Elongation factor Tu delivers aminoacyl-tRNA to the bacterial ribosome, and its G domain from Aliarcobacter butzleri was the target for a 117-residue nanobody. The site spanned two helical stretches and their neighboring loops. All structures and binding outcomes here were computed predictions, not measurements.

Target sequence: KPHVNIGTIGHVDHGKTTLTAAISAVLAVKYGGEMKDYDQIDNAPEERERGITIATSHIEYETAKRHYAHVDCPGHADYVKNMITGAAQMDGAILVIASTDGPMAQTREHILLSKQVGVPYIVVFMNKEDQLDPQDKEEMLELVEMEIRELLSTYDFPGDDTPIIAGSAFQALEEAKAGAVGPWGEKIVALMDAVDEYIPTPE

Starting nanobody: QLQLVESGGGLVQAGGSMRLSCAASGSITDYIMGWHRQAPGKQRELVAAIFASMTAYDDSVKGRFTISRDNTKNTVYLQMNSLKVEDTAVYYCARAFYVRGRLYNYWGQGTQVTVSS

Folding the sequences together gives this model.
Amino acid sequence: KPHVNIGTIGHVDHGKTTLTAAISAVLAVKYGGEMKDYDQIDNAPEERERGITIATSHIEYETAKRHYAHVDCPGHADYVKNMITGAAQMDGAILVIASTDGPMAQTREHILLSKQVGVPYIVVFMNKEDQLDPQDKEEMLELVEMEIRELLSTYDFPGDDTPIIAGSAFQALEEAKAGAVGPWGEKIVALMDAVDEYIPTPE
Amino acid sequence: QLQLVESGGGLVQAGGSMRLSCAASGSITDYIMGWHRQAPGKQRELVAAIFASMTAYDDSVKGRFTISRDNTKNTVYLQMNSLKVEDTAVYYCARAFYVRGRLYNYWGQGTQVTVSS
């Protein structure tokens, strides 16, 4: 299978690490493989390129089409270090935005830095959909989606063409721990289908 | 062609402070700027980097060194406090650029910082 390097970007409280775990778990249930507990995800060897130690998490997983190496930087400072030093280069990124908050100042900084360092493709996951008031959910998702597309366009990403998937990483992870791909896990499958299609295989 | 000119180095006693400056001949606003250092017999290592309001520091200088910038003067600064003998090195200013995701630097000429006990 072709190999693709991706990472999660976005605000520290928007669920990047939970999403990383959820992707691994859901794909393991759907396509077979061993599910690792979240606490067992390998903390990657220290990244020492350019003399700076960076705390990162590295995980590998597969869709039906491709093999992924996924880097997650749990803190905002670790993300900034990773991107500024060039320690982990990404073929594309998954931007995680909590539906309850929308884009925040850290979100803007992550997008801006991604553009500067040449991350070529972004796919968006609108997380925490399960926390929206059911009566307002559809309207809130539409408003947050519009804000995200405008923000991406501001930094010269093709906002109108960017795949945006809404779901809940936490709920999908809980389904997968119970051995199932349920309604929330299907959102994770949809996300990875979009990643498969939108982020080209590198040469 | 971009030129980076470092200044402000010299001799300082341990525990002292020093501020380095890097004047760029062109805009620094949209670029990642950094300070690197090379001690005798060692490889050049990144000390600090800045892009917009975002900064990164080597663990050995965190809390002691502060990188900052003045975009109107195209100048980057490194404030070095609580200096130690092991901070002795030639300090280089760099402007990073990326080609197909690979990091490259334009380098300045360097300025010597010597910390005496």

Numbering is sequential along each chain, not by an antibody scheme. Each step altered the template, meaning the best design so far.

## Step 1: Y98H/L103P

Both swaps lay in CDR3, the nanobody's third binding loop. The starting design had no reliable placement on the target, so the old contacts were unknown. When Y98H/L103P was modeled, the complex was greatly stabilized, and the variant became the template. H98 hydrogen-bonded to the backbone of target I84 and rested on target V117, while P103 lay against target T85 and G86. Histidine's polar ring and proline's stiffening of the loop may both have helped.

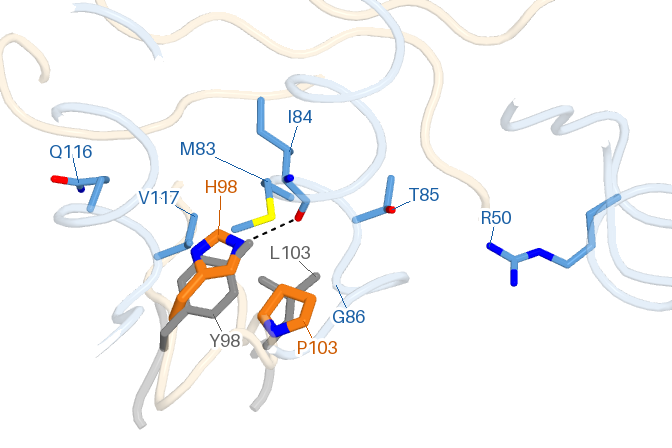
Y98H/L103P is shown with old side chains gray, new ones orange, and target residues including I84, T85, G86 and V117 blue. In every panel, a dashed line is a polar contact in that particular model; the text follows the consensus of the predictions, so the two can differ.

## Step 2: G101N/R102N

In CDR3, G101 shared a backbone hydrogen bond with target V117, and R102 grazed target Q89. G101N/R102N amounted to a severe downgrade to predicted binding and was discarded. No dependable pose remained. The asparagines may have distorted the loop, but neither could be blamed alone.

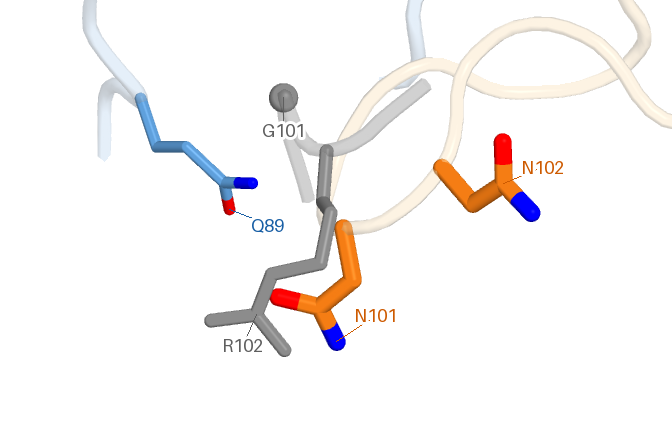
G101N/R102N is shown near target Q89, with the old binder laid onto the new pose.

## Step 3: A52L/H98Y

The binder was altered by A52L/H98Y, where A52 of CDR2 had brushed target L112 and H98 had engaged target I84 and V117. Its predicted grip stayed about as it was, so the template stood. L52 packed against target L112, and Y98 kept histidine's contacts, suggesting that either polar aromatic ring could serve. Elsewhere, new salt bridges to target R50 may have offset lost bonds to target D91, Q116 and V117.

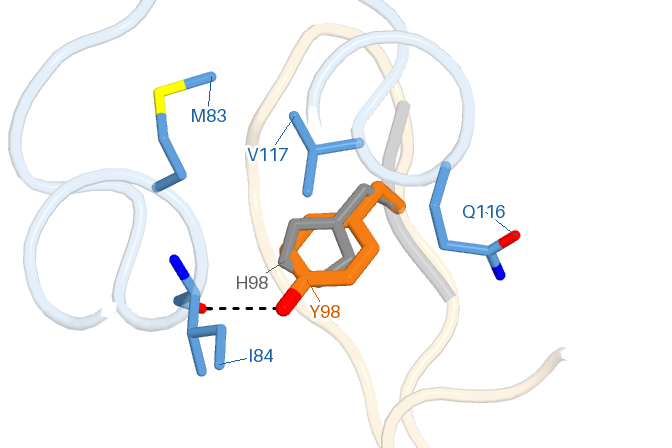
H98Y is shown with target M83, I84, Q116 and V117.

## Step 4: A49F

A49 of CDR2 sat against target I84. When A49F was introduced into the template, predicted binding probably declined, and the swap was dropped. Phenylalanine reached target V80, K81 and I84, but the pose shifted and CDR2 lost contacts with target E109 and Q116. The ring seemed too bulky for the original fit.

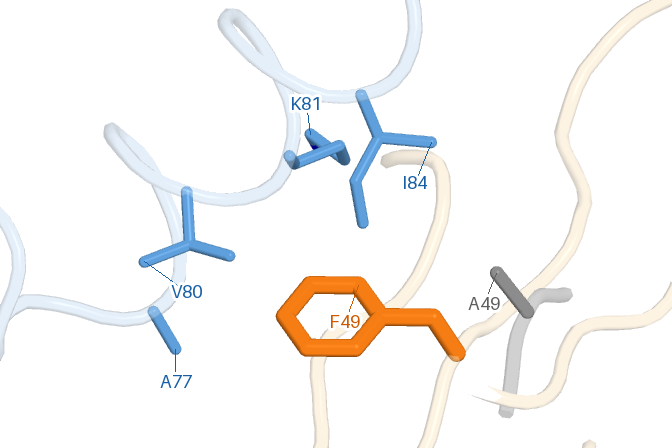
A49F is shown with target A77, V80, K81 and I84.

## Step 5: A96I

A96 had no steady contact with the target. A96I, within CDR3, favored modeled binding and entered the template. Isoleucine lightly touched target I84, and H98 gained a hydrogen bond to the backbone of target M83, although R100 lost its salt bridge to target D91. The larger hydrophobic side chain may have braced the loop.

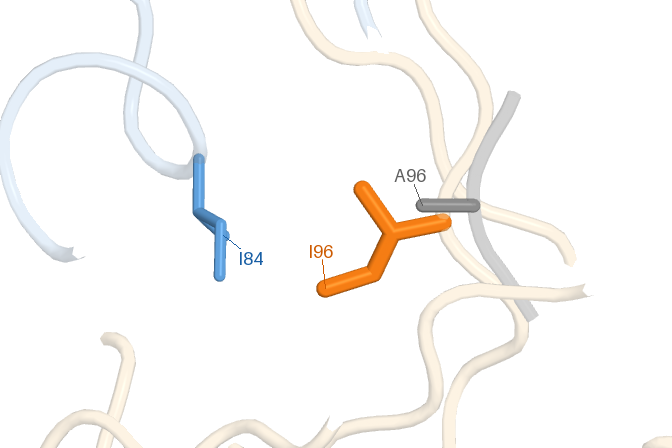
A96I is shown beside target I84.

## Step 6: H98W/G101A/P103R

H98 bonded to the target backbone at M83 and I84, G101 bonded to target V117, and P103 covered target T85 and G86. Predicted binding for H98W/G101A/P103R showed a large loss relative to the template, which was retained. The variant could not be placed reliably. Crowding or a loosened CDR3 was plausible, but the three effects were inseparable.

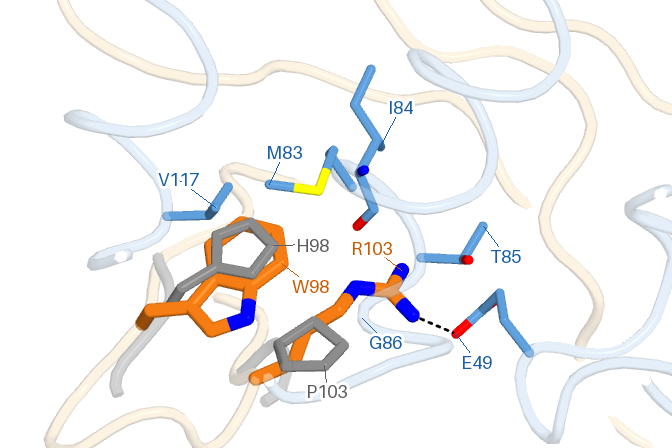
H98W and P103R are shown with target M83, I84, T85, G86 and V117.

## Step 7: T55P/R102E/Y104H

T55 of CDR2 skimmed target V80. In CDR3, R102 skimmed target Q89 and Y104 had no lasting partner. When T55P/R102E/Y104H was modeled, the complex was destabilized, and the swaps were set aside. E102 formed a salt bridge with target R50 and a hydrogen bond with target Q89, while P55 and H104 added nothing. However, the G101 bond to target V117 vanished, as did CDR2 contacts with target K81 and L113, perhaps outweighing the gains.

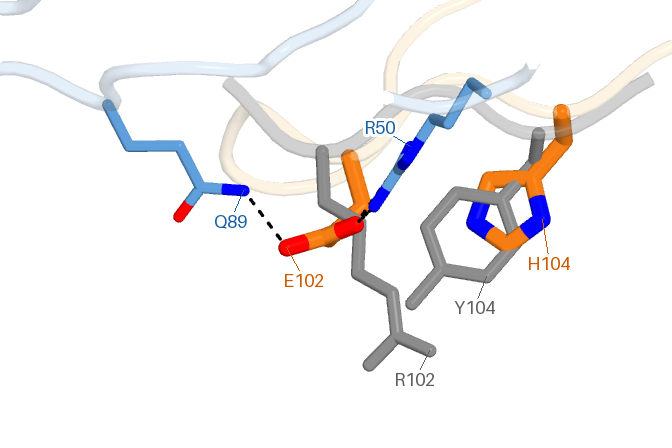
R102E and Y104H are shown with target R50 and Q89.

## Step 8: Y31L/R102E/N105Y

Y31 of CDR1 just reached target Q116, R102 grazed target Q89, and N105 of CDR3 had no steady contact. Y31L/R102E/N105Y was an upgrade to predicted binding and became the template. E102 hydrogen-bonded to target Q89, whose amide suits a carboxylate acceptor, while L31 and Y105 stayed peripheral. That bond was a plausible contributor, though its effect was not isolated.

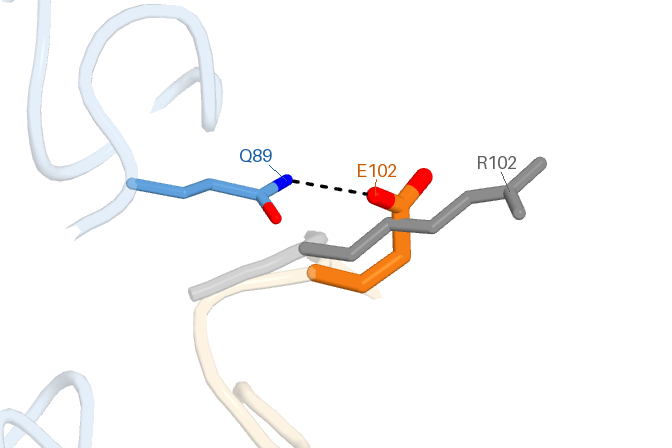
R102E is shown beside target Q89.

## Step 9: M54Y/P103M

The binder was altered by M54Y/P103M. M54 of CDR2 had nestled among target H76, V80, E109 and L113, and P103 had rested on target T85 and G86. The predicted grip was greatly loosened, and the pair was rejected. No trustworthy pose survived. Rigid tyrosine may have fitted poorly where methionine could bend, or CDR3 may have needed proline's constraint.

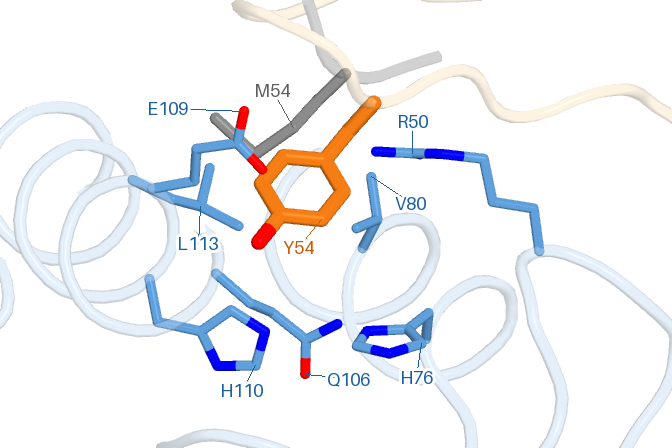
M54Y is shown with target H76, V80, E109 and L113.

## Step 10: A56W

A56 of CDR2 lay against target V80 and K81. When A56W was introduced, predicted binding declined sharply, so the template kept alanine. Tryptophan touched target E47, A77 and K81, but A49 left target I84, M54 left target V80, and Y57 lost its backbone bond to target K81. The large ring likely levered CDR2 away from the helix.

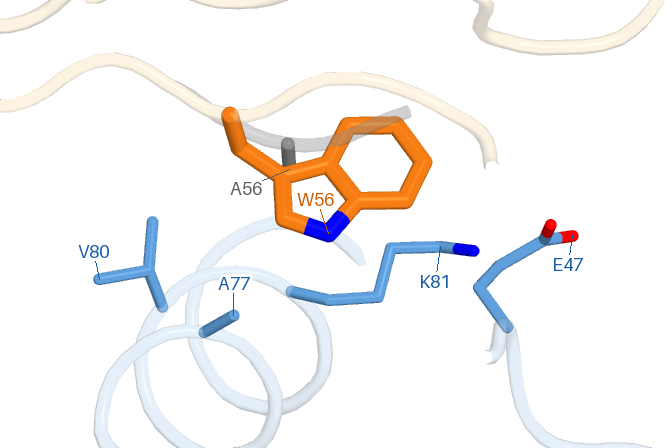
A56W is shown with target E47, A77, V80 and K81.

## Step 11: A52L/M54L/F97Y

A52 brushed target L112, M54 bridged both target helices, and F97 of CDR3 lacked a steady contact. A52L/M54L/F97Y had a roughly neutral influence on modeled binding and was not adopted. L52 met target E109, L54 met target V80, E109, H110 and L113, and Y97 remained unengaged. Leucine, similar in size and hydrophobicity, apparently stood in for methionine.

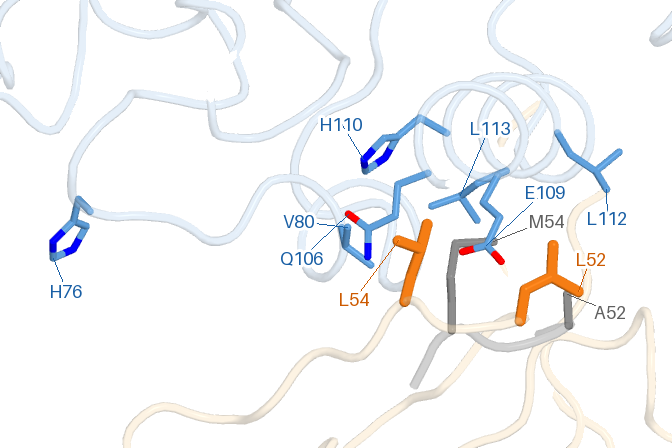
A52L and M54L are shown with target V80, E109, H110, L112 and L113.

## Step 12: L31Q/G101T

L31 scarcely reached target Q116, and G101 offered only its backbone bond to target V117. Predicted binding for L31Q/G101T showed a gain over the template, which the variant replaced. Q31 remained marginal. T101 kept the backbone bond, added hydrogen bonds to target Q89 and the backbone of target M90, and packed against target M90 and V119. R100 also settled on target P120. Threonine's hydroxyl and methyl groups likely suited this mixed surface, although Q31 may have contributed.

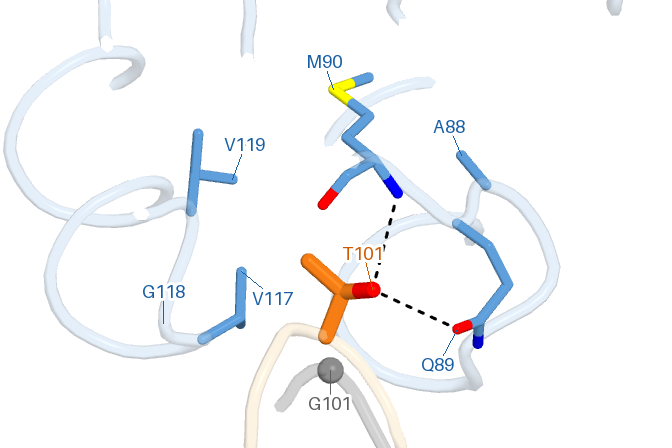
G101T is shown with target Q89, M90, V117 and V119.

## Step 13: Q31H/F51N/P103M

Q31 grazed target Q116, F51 of CDR2 covered target L112, L113 and Q116, and P103 met target T85 and G86. When Q31H/F51N/P103M was modeled, the complex was severely destabilized, and the template stayed. No credible pose emerged. A small polar residue would cover the target leucines poorly, but the missing proline was also a suspect.

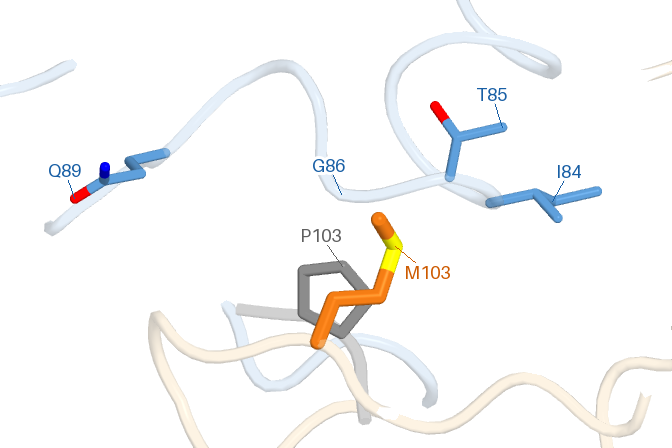
P103M is shown with target I84, T85, G86 and Q89.

## Step 14: A49V

A49 still rested on target I84. A49V was a downgrade to predicted binding and was dropped. Valine kept that contact, but H98 and T101 lost their hydrogen bonds to the target backbone at M83 and M90, respectively. Even modest bulk here may have changed how CDR3 was seated.

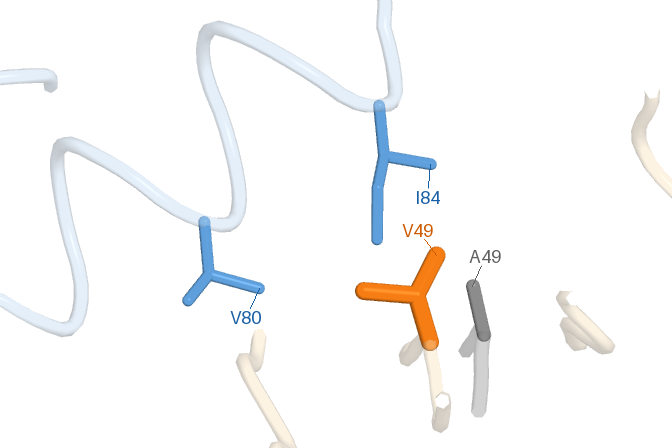
A49V is shown with target V80 and I84.

## Step 15: H98R

The binder was altered by H98R, replacing a ring that bonded to the target backbone at M83 and I84 and leaned on target I84 and V117. Its predicted grip was greatly loosened, and histidine was retained. Arginine kept the packing and the bond to target M83 but lost the one to target I84, while T101 lost bonds to target Q89 and M90. A long, charged chain probably suited this hydrophobic patch poorly.

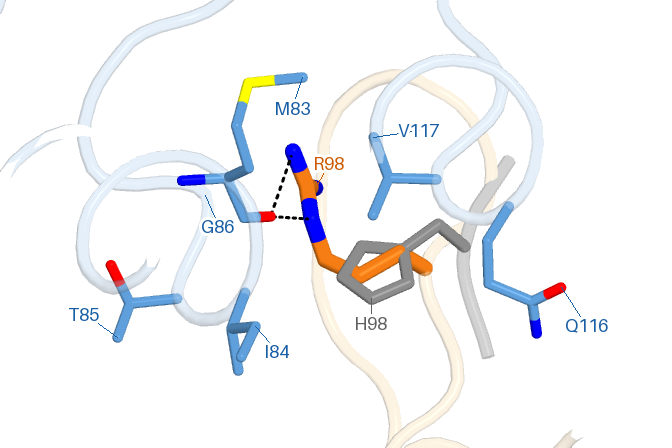
H98R is shown with target M83, I84, G86 and V117.

## The resulting design

The best design came from step 12 and was predicted to bind far better than the start, with a confidently modeled interface. It carried Y31Q/A96I/Y98H/G101T/R102E/L103P/N105Y.

Final sequence: QLQLVESGGGLVQAGGSMRLSCAASGSITDQIMGWHRQAPGKQRELVAAIFASMTAYDDSVKGRFTISRDNTKNTVYLQMNSLKVEDTAVYYCARIFHVRTEPYYYWGQGTQVTVSS

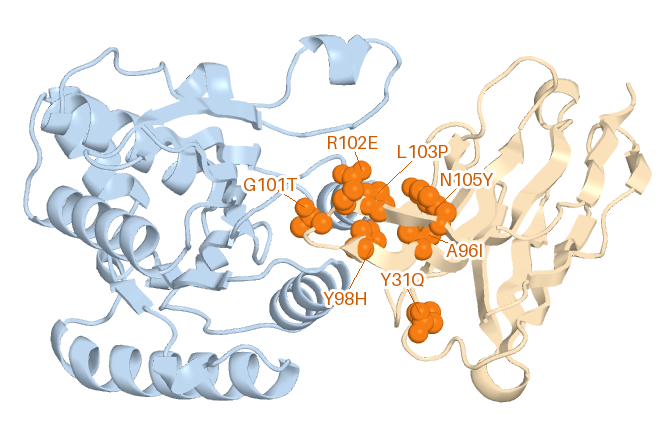
The final complex is shown with the target pale blue, the binder pale orange, and side chains that differ from the start as orange spheres.

The predictions favored a binder that covered the hydrophobic faces of both target helices while hydrogen-bonding to exposed backbone. In CDR3, this meant isoleucine at 96 and a polar aromatic ring at 98 near target I84, threonine at 101 and glutamate at 102 near target Q89, and proline at 103 over target T85 and G86. In CDR2, it meant small alanines at 49 and 56, a hydrophobic ring at 51, serine at 53 bonding to target E109, and methionine or leucine at 54.

The predictions disfavored added bulk at binder positions 49 and 56 and arginine at 98. Every variant that gave up P103 or F51 also fared far worse, though always alongside other swaps. Extra contacts at the rim, around target residues 47 to 53, did not improve predicted binding when central contacts were lost.